Mutational analysis of an antibody Fv designed against Clostridium SlyA

Target, the transcriptional regulator SlyA from Clostridium: MFESYDQDIGMLTNKISKKLIYYVNSNLEKFNLTTEQWVVLLNLSKQNKISQKLLAKLSGKDQSTLTRILDILERKNFIERHPSKEDRRSFAIHITETGLKITEQVIPFLDELFNNLLEDISYEKLKIYNEVLLKIDNNINKLQ

Starting Fv: VH: QVQLQESGPGLVKPSETLSLTCTVSGFFYGISYFHWVRQAPGKGLEWLGVINLDGRTYYNTPFTSRLTISVDTSKNQFSLKLSSVTAADTAVYYCARSNGSYIQHWGQGTLVTVSS VL: EIVLTQSPDFQSVTPKEKVTITCRASQSVIDFLHWYQQKPDQSPKLLIKHADTLESGIPSRFSGSGSGTDFTLTINSLEAEDAATYYCQQGVSLRWTFGQGTKLEIK

In silico complex, binder last:
């Protein structure tokens, strides 16, 4: 029984989302990555050699935030910026062999982490949860 | 709970292809990786390879040219094919499931003998 | 390829003794080093995950330690049922390897 949707859905979702991000960040420290850095690297591993504009869109980040993350990832030798053929003043972002190797380590680790985190939650409940989140996202987009 | 069962011929002739199937049953949560591991009589465990549900495979280097691992999600099965076998491929073959970097569920193993 | 070298290959032990088995990796596996027990004619069983975390249902006399390249499995007070072969396994990426095994027998 819900007392209020603001408290039992809105505030709770926000609280748990923050706890989840903190938990994932602390577990990614062994890879010298934050969740934000990981999101960018993962998207690039799925779709390599793309513009910074597209990578920002895929990663849900503004251009200035992405530039800062790419600087960090480049210093770690996980990515490289290459001049674009289509616009010589823009760059195509490439994942390096080192970046691919770290990605291959982090993916199964995060699968393990989330499998443990989601213990005793049925697949059917997880499927419904995912559907509810997507519907809420869509409703927000319609109301904006 | 997850259960894995190996099936296939127990005897294979030299130069032929060893073919095994692992049937996965029971209810499981999360992302799964499916492995083949073998153990020659009196010897240690040897990791052969892994497949995930999107079909991406990783093989132990000596087996890259001879090994194929595949998955049939409609039958809850994954399979091993090892071509051009010799007596050195005689072993107990295990299928296994991991949800990360270690194995949680092992099959009971099946002995495959390579002999004329 | 990451090679795991266990020591010793074989050890004959007396009940209630403390037993130490080591596993050395040819390159860092961080904490993605796991230990399995295998009794004759059985499938392996997970004992220790991530170097030092005891799997549920495993007796507390088992413990693990280490990180990077050097790892240790300890049995603090050996019991007769602990006679088995022990394997380390690295899973730092999706290409795994096992150590060669350490066989423990009861004197």

Heavy- and light-chain residues carry the prefixes H: and L:, and target residues carry none. Numbering is sequential along each chain and follows no antibody scheme. All structures were computed rather than measured, as was each mutation's effect on binding.

The site was helical, comprising K30, F31 and a stretch from K101 to N115. It combined nonpolar residues (F31, I107, P108, F109) with acidic ones (E104, D111, E112), lysines and amides. Each design was made from, and compared with, the best sequence so far, termed the template.

Design 1. H:R56L changed a CDR-H2 residue with no persistent target contact, and L:F32P replaced a CDR-L1 ring that rested against K30, F31 and F109. When introduced into the starting Fv, the pair was predicted to impair binding severely and was discarded. No reliable complex was obtained. Proline probably removed important aromatic packing and may have distorted the loop, although the mutations were not separated.

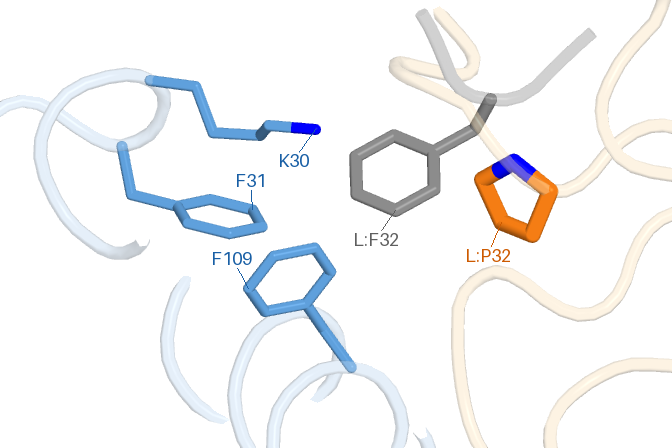
L:F32P, with the old side chain in gray, the new one in orange, and target residues K30, F31 and F109 in blue. Here and below, any dashes link polar atoms that lie close in one sampled model; the description keeps to bonds found in a majority of the models.

Design 2. H:Y29R and H:Y33N replaced two CDR-H1 tyrosines. H:Y29 had grazed N115, I121 and Y123, while H:Y33 had lain against P108 and D111 and hydrogen-bonded to the latter. With these mutations, the modelled Fv appeared to bind far less tightly, and the template was kept. The antibody could not be placed with confidence. Loss of H:Y33 was the likelier cause, since asparagine has neither the reach nor the surface of tyrosine.

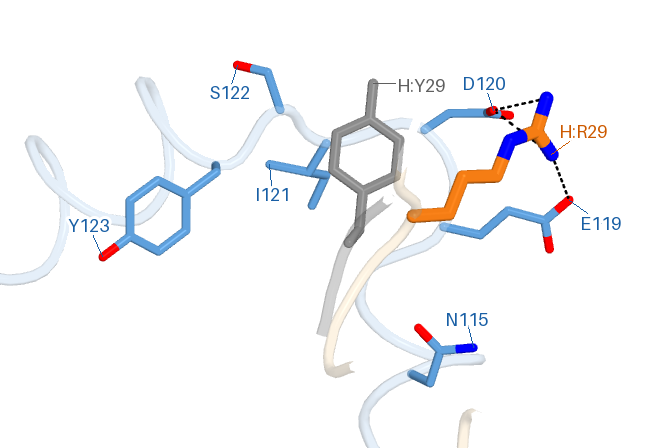
H:Y29R with target residues N115, I121 and Y123.

Design 3. H:N99F and H:Y102K altered CDR-H3. H:N99 had contacted N115 and made backbone-mediated hydrogen bonds with E112 and N115, and H:Y102 had leaned on E112. Scoring the pair suggested much poorer predicted binding, and it was dropped. Without a trustworthy model of the complex the cause remained uncertain, but a bulky ring at H:99 may have displaced the loop from the helix.

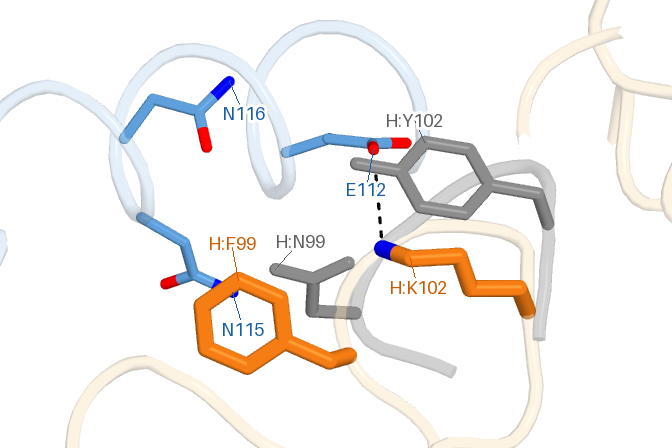
H:N99F and H:Y102K with target residues E112, N115 and N116.

Design 4. H:S101T changed a CDR-H3 serine hydrogen-bonded to E112 through both backbone and side chain, and L:S93G changed a CDR-L3 serine that brushed E104 and Q105. The computed verdict was strongly favorable, and both mutations entered the template. H:T101 retained the side-chain hydrogen bond, while L:G93 lightly touched E104, Q105 and P108. These contacts did not explain so large a gain. Threonine may have stiffened its loop, or glycine may have let CDR-L3 settle closer.

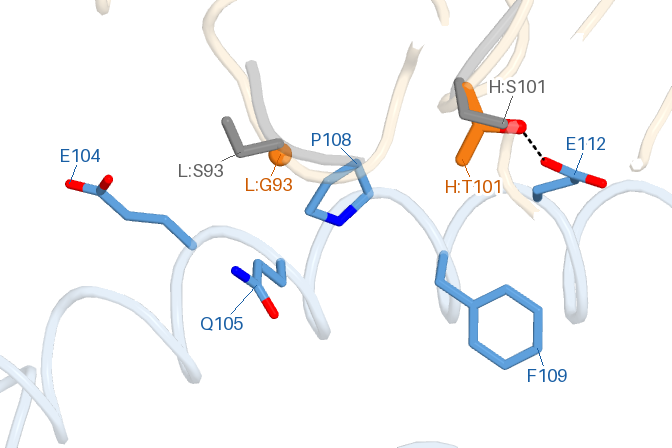
H:S101T and L:S93G with target residues E104, Q105, P108, F109 and E112.

Design 5. L:H50R replaced a CDR-L2 histidine that lay against E112 and hydrogen-bonded to it. When introduced into the template, it was predicted to impair binding and was rejected. The arginine formed a salt bridge with E112 and contacted F109, but it also approached the positive charge of K30, and L:I30 lost contact with F31. Repulsion and disturbed packing plausibly outweighed the new ion pair.

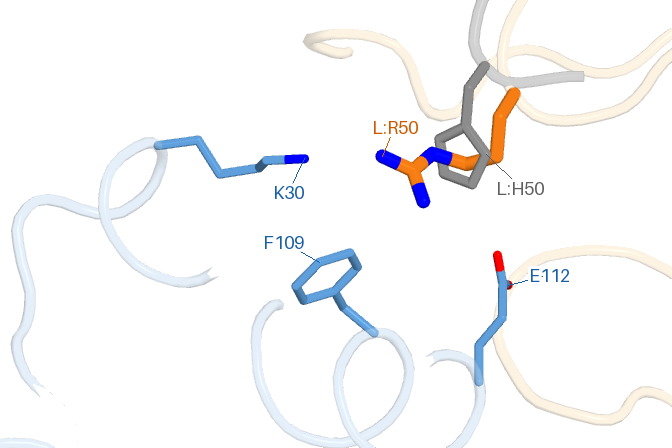
L:H50R with target residues K30, F109 and E112.

Design 6. L:V92L lengthened a CDR-L3 side chain that touched Q105. With leucine, the Fv appeared to bind more tightly in the prediction, and the mutation was carried forward. L:L92 reached F31 while keeping Q105, and H:T101 gained contact with F109. The extra carbon probably filled nonpolar space that valine had left open.

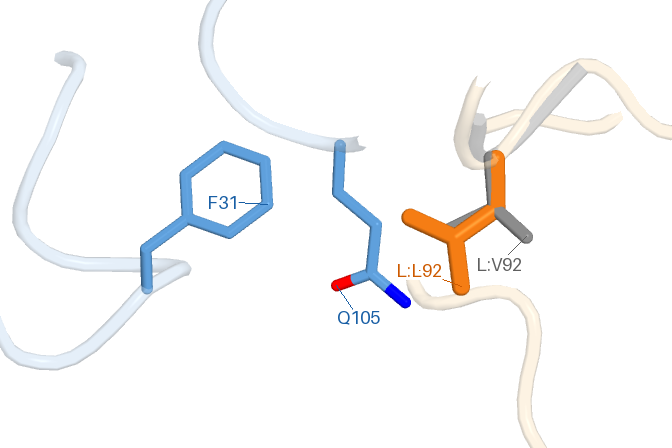
L:V92L with target residues F31 and Q105.

Design 7. H:G30V replaced a CDR-H1 glycine that skimmed N115, and L:L94F replaced a CDR-L3 leucine seated on P108. Scoring suggested better predicted binding, and this design became the template. H:V30 made no lasting contact, whereas L:F94 spread across E104, I107 and P108. The broad ring was the more evident explanation, though a contribution from valine could not be excluded.

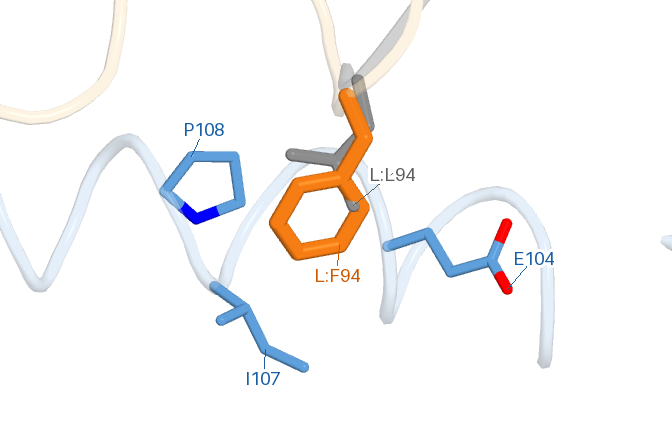
L:L94F with target residues E104, I107 and P108.

Design 8. H:Y102I removed the CDR-H3 ring that leaned on E112. The predicted verdict was neutral, so the template stood. Isoleucine scarcely reached E112, but H:V30 gained contact with L126, and H:I31 with F114 and N115. Either the ring contributed little or closer CDR-H1 packing compensated for it.

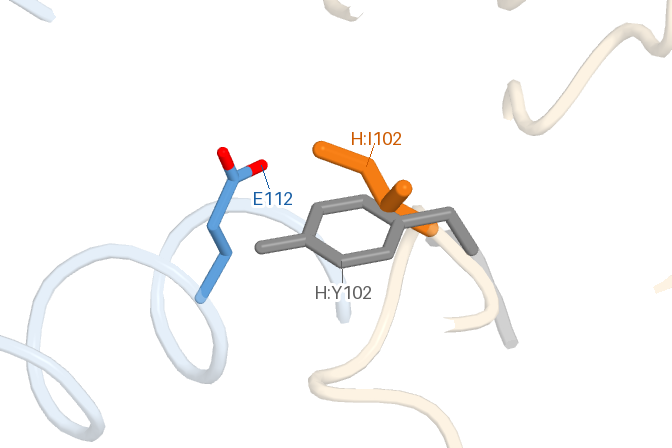
H:Y102I with target residue E112.

Design 9. H:Y29V changed a tyrosine that had no consistent contact in this template, and L:G93E changed the glycine that grazed E104, Q105 and P108. Introduced together, they were predicted to impair binding and were not retained. H:V29 brushed Y123. L:E93 formed a salt bridge with K101 and a hydrogen bond to Q105, but L:F94 came away from E104 and I107. The polar gains may not have repaid the lost packing and the placement of a carboxylate near E104.

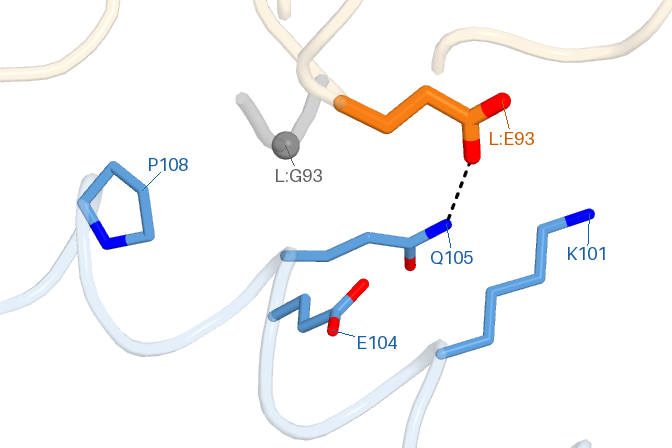
L:G93E with target residues K101, E104, Q105 and P108.

Design 10. L:F94R replaced the ring covering E104, I107 and P108. With arginine, the modelled Fv appeared to bind about as tightly, and phenylalanine was kept. L:R94 lay along E104 and P108 and formed a salt bridge with E104, which possibly offset the lost contact with I107.

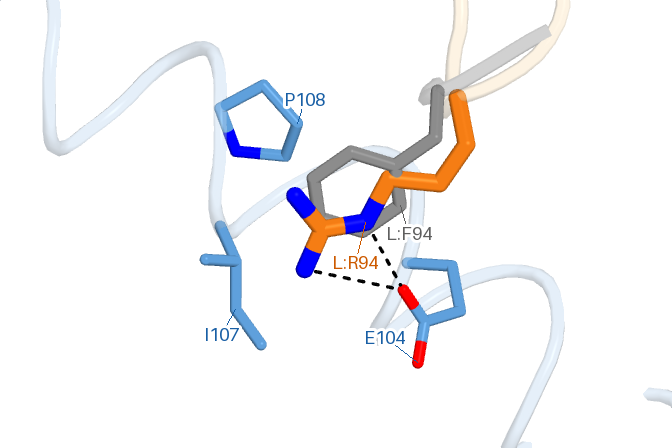
L:F94R with target residues E104, I107 and P108.

Design 11. H:Y29K and H:I31Y altered CDR-H1, where H:Y29 had no stable contact and H:I31 abutted D111. Scoring suggested essentially unchanged predicted binding, and neither mutation was adopted. H:K29 only grazed Y123. H:Y31 kept D111 and added packing and a backbone hydrogen bond with N115, yet these contacts brought no evident net benefit.

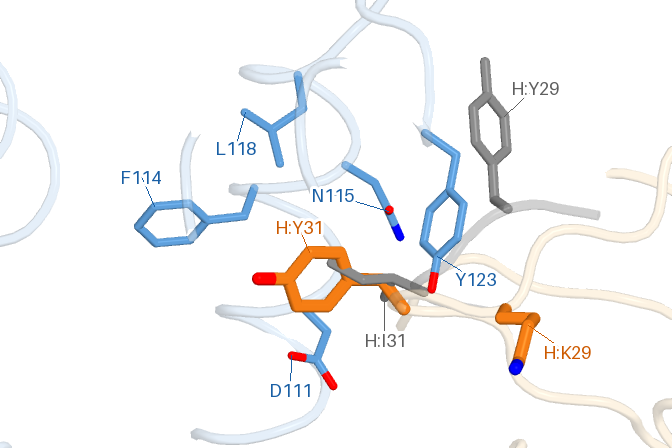
H:I31Y and H:Y29K with target residues D111, F114, N115, L118 and Y123.

Design 12. H:Y33F removed the hydroxyl from a tyrosine that touched and hydrogen-bonded to D111, and L:F94I replaced the ring over E104, I107 and P108. The computed verdict was unfavorable, and the template was retained. H:F33 still touched D111 but without the hydrogen bond, and L:I94 reached only E104. H:Y102 also left E112, although H:V30 gained L126 and H:I31 gained F114 and N115. The missing hydrogen bond, the smaller footprint at L:94, or both could have been responsible.

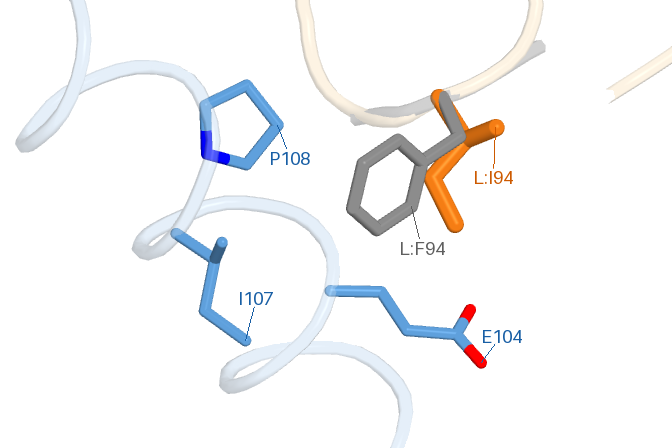
L:F94I with target residues E104, I107 and P108.

Design 13. H:I31M exchanged the isoleucine beside D111 for a longer, unbranched side chain. When introduced into the template, it had no appreciable effect on predicted binding and was not kept. Methionine contacted both D111 and F114, so the position seemed to tolerate extra reach without rewarding it.

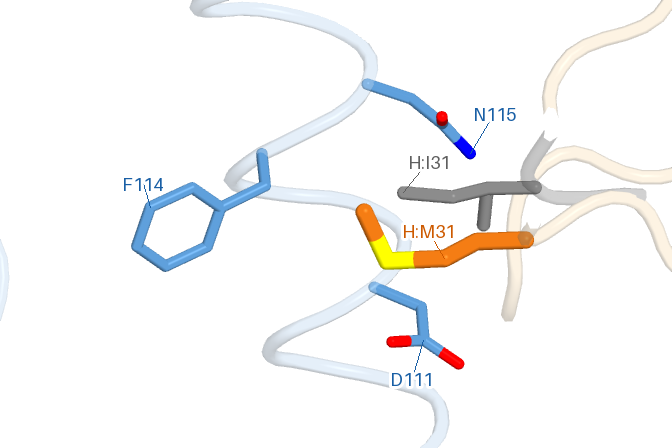
H:I31M with target residues D111, F114 and N115.

Design 14. L:L92V and L:F94L restored two starting residues, replacing the leucine against F31 and Q105 and the phenylalanine against E104, I107 and P108. With these reversions, the modelled Fv appeared to bind less tightly, and they were discarded. L:V92 touched only Q105, and L:L94 only P108. This supported the value of broader CDR-L3 packing, without isolating the share of L:94.

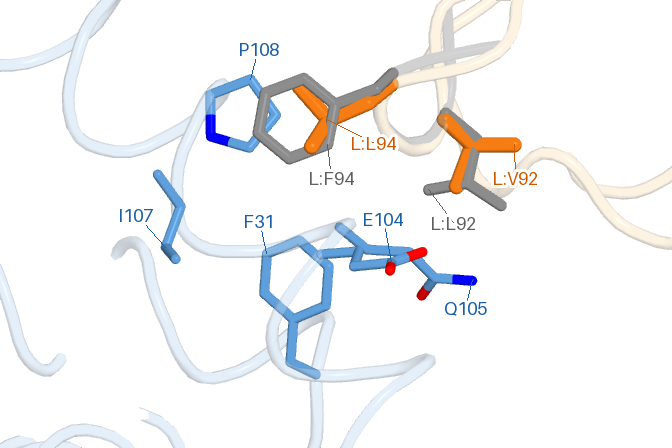
L:F94L and L:L92V with target residues F31, E104, Q105, I107 and P108.

Design 15. L:F94E put a carboxylate in place of the ring spanning E104, I107 and P108. Scoring suggested much poorer predicted binding, and the mutation was rejected. Glutamate contacted only E104, and L:L92 lost F31, while H:T101 gained P108. Because arginine had been tolerated here, the likely problem was the negative charge beside E104, compounded by lost nonpolar contact.

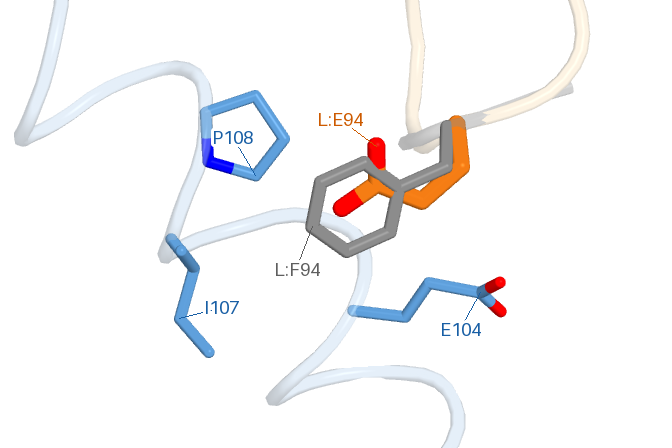
L:F94E with target residues E104, I107 and P108.

Design 16. H:Y29T shortened the CDR-H1 tyrosine that lacked a regular partner on the target. The predicted verdict was neutral, and the template was unchanged. Threonine likewise made no sustained contact. This tolerance suggested that H:Y33N and L:G93E, more than the accompanying H:29 mutations, accounted for designs 2 and 9.

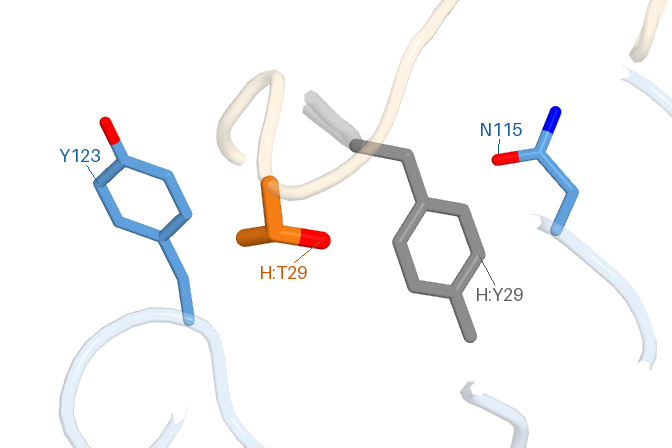
H:Y29T with target residues N115 and Y123.

Design 17. H:V30I enlarged a valine with no persistent contact, and H:N99S shortened the asparagine lying against E112 and N115. When introduced together, they were predicted to leave binding about the same and were not adopted. H:I30 reached Y123 and L126, while H:S99 touched N115 and made backbone-mediated hydrogen bonds with E112 and N115. A small polar residue thus seemed sufficient at H:99, although the two mutations could have offset each other.

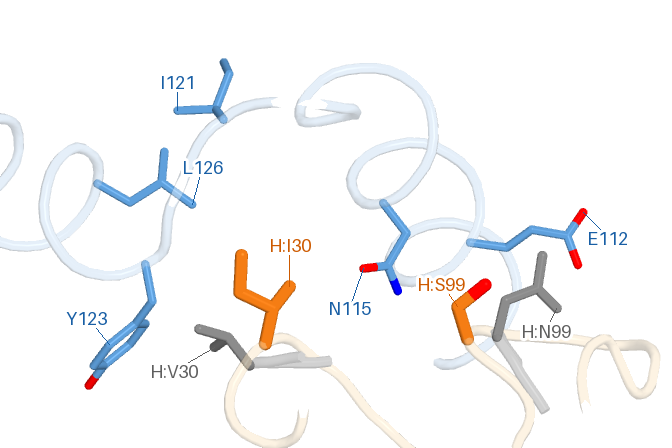
H:N99S and H:V30I with target residues E112, N115, I121, Y123 and L126.

The best sequence overall was design 7, which carried H:G30V, H:S101T, L:V92L, L:S93G and L:L94F. It was predicted to bind far better than the starting Fv, and its interface was modelled with confidence.

Final Fv: VH: QVQLQESGPGLVKPSETLSLTCTVSGFFYVISYFHWVRQAPGKGLEWLGVINLDGRTYYNTPFTSRLTISVDTSKNQFSLKLSSVTAADTAVYYCARSNGTYIQHWGQGTLVTVSS VL: EIVLTQSPDFQSVTPKEKVTITCRASQSVIDFLHWYQQKPDQSPKLLIKHADTLESGIPSRFSGSGSGTDFTLTINSLEAEDAATYYCQQGLGFRWTFGQGTKLEIK

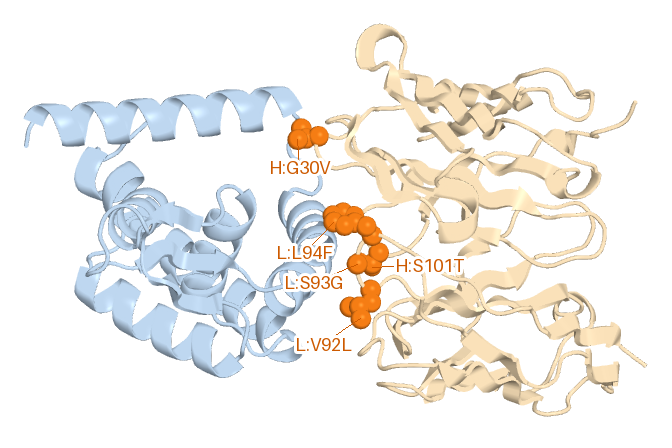
The final complex, with the target in pale blue, the Fv in pale orange and the side chains that differ from the start as orange spheres.

Against this target, the predictions favored broad nonpolar coverage by the light chain: L:I30 and an aromatic L:32 around K30 and F31, leucine at L:92 bridging F31 and Q105, and phenylalanine at L:94 across E104, I107 and P108. Arginine was a comparable alternative at L:94. Polar groups completed the favored interface, with L:D31 paired to K30, H:Y33 hydrogen-bonded to D111, and H:T101 and L:H50 hydrogen-bonded to E112. Threonine at H:101 and glycine at L:93 were strongly favored as a pair. H:99 accommodated small polar residues, while H:29, H:30, H:31 and H:102 accepted some substitutions without further gain.

The predictions disfavored glutamate or smaller aliphatic residues in the contacting part of CDR-L3, and arginine at L:50 near K30. Designs that replaced L:F32 or H:Y33, or put a bulky ring at H:99, also fared poorly, though each carried a second mutation. No new salt bridge produced a predicted gain, and each came at the expense of existing packing.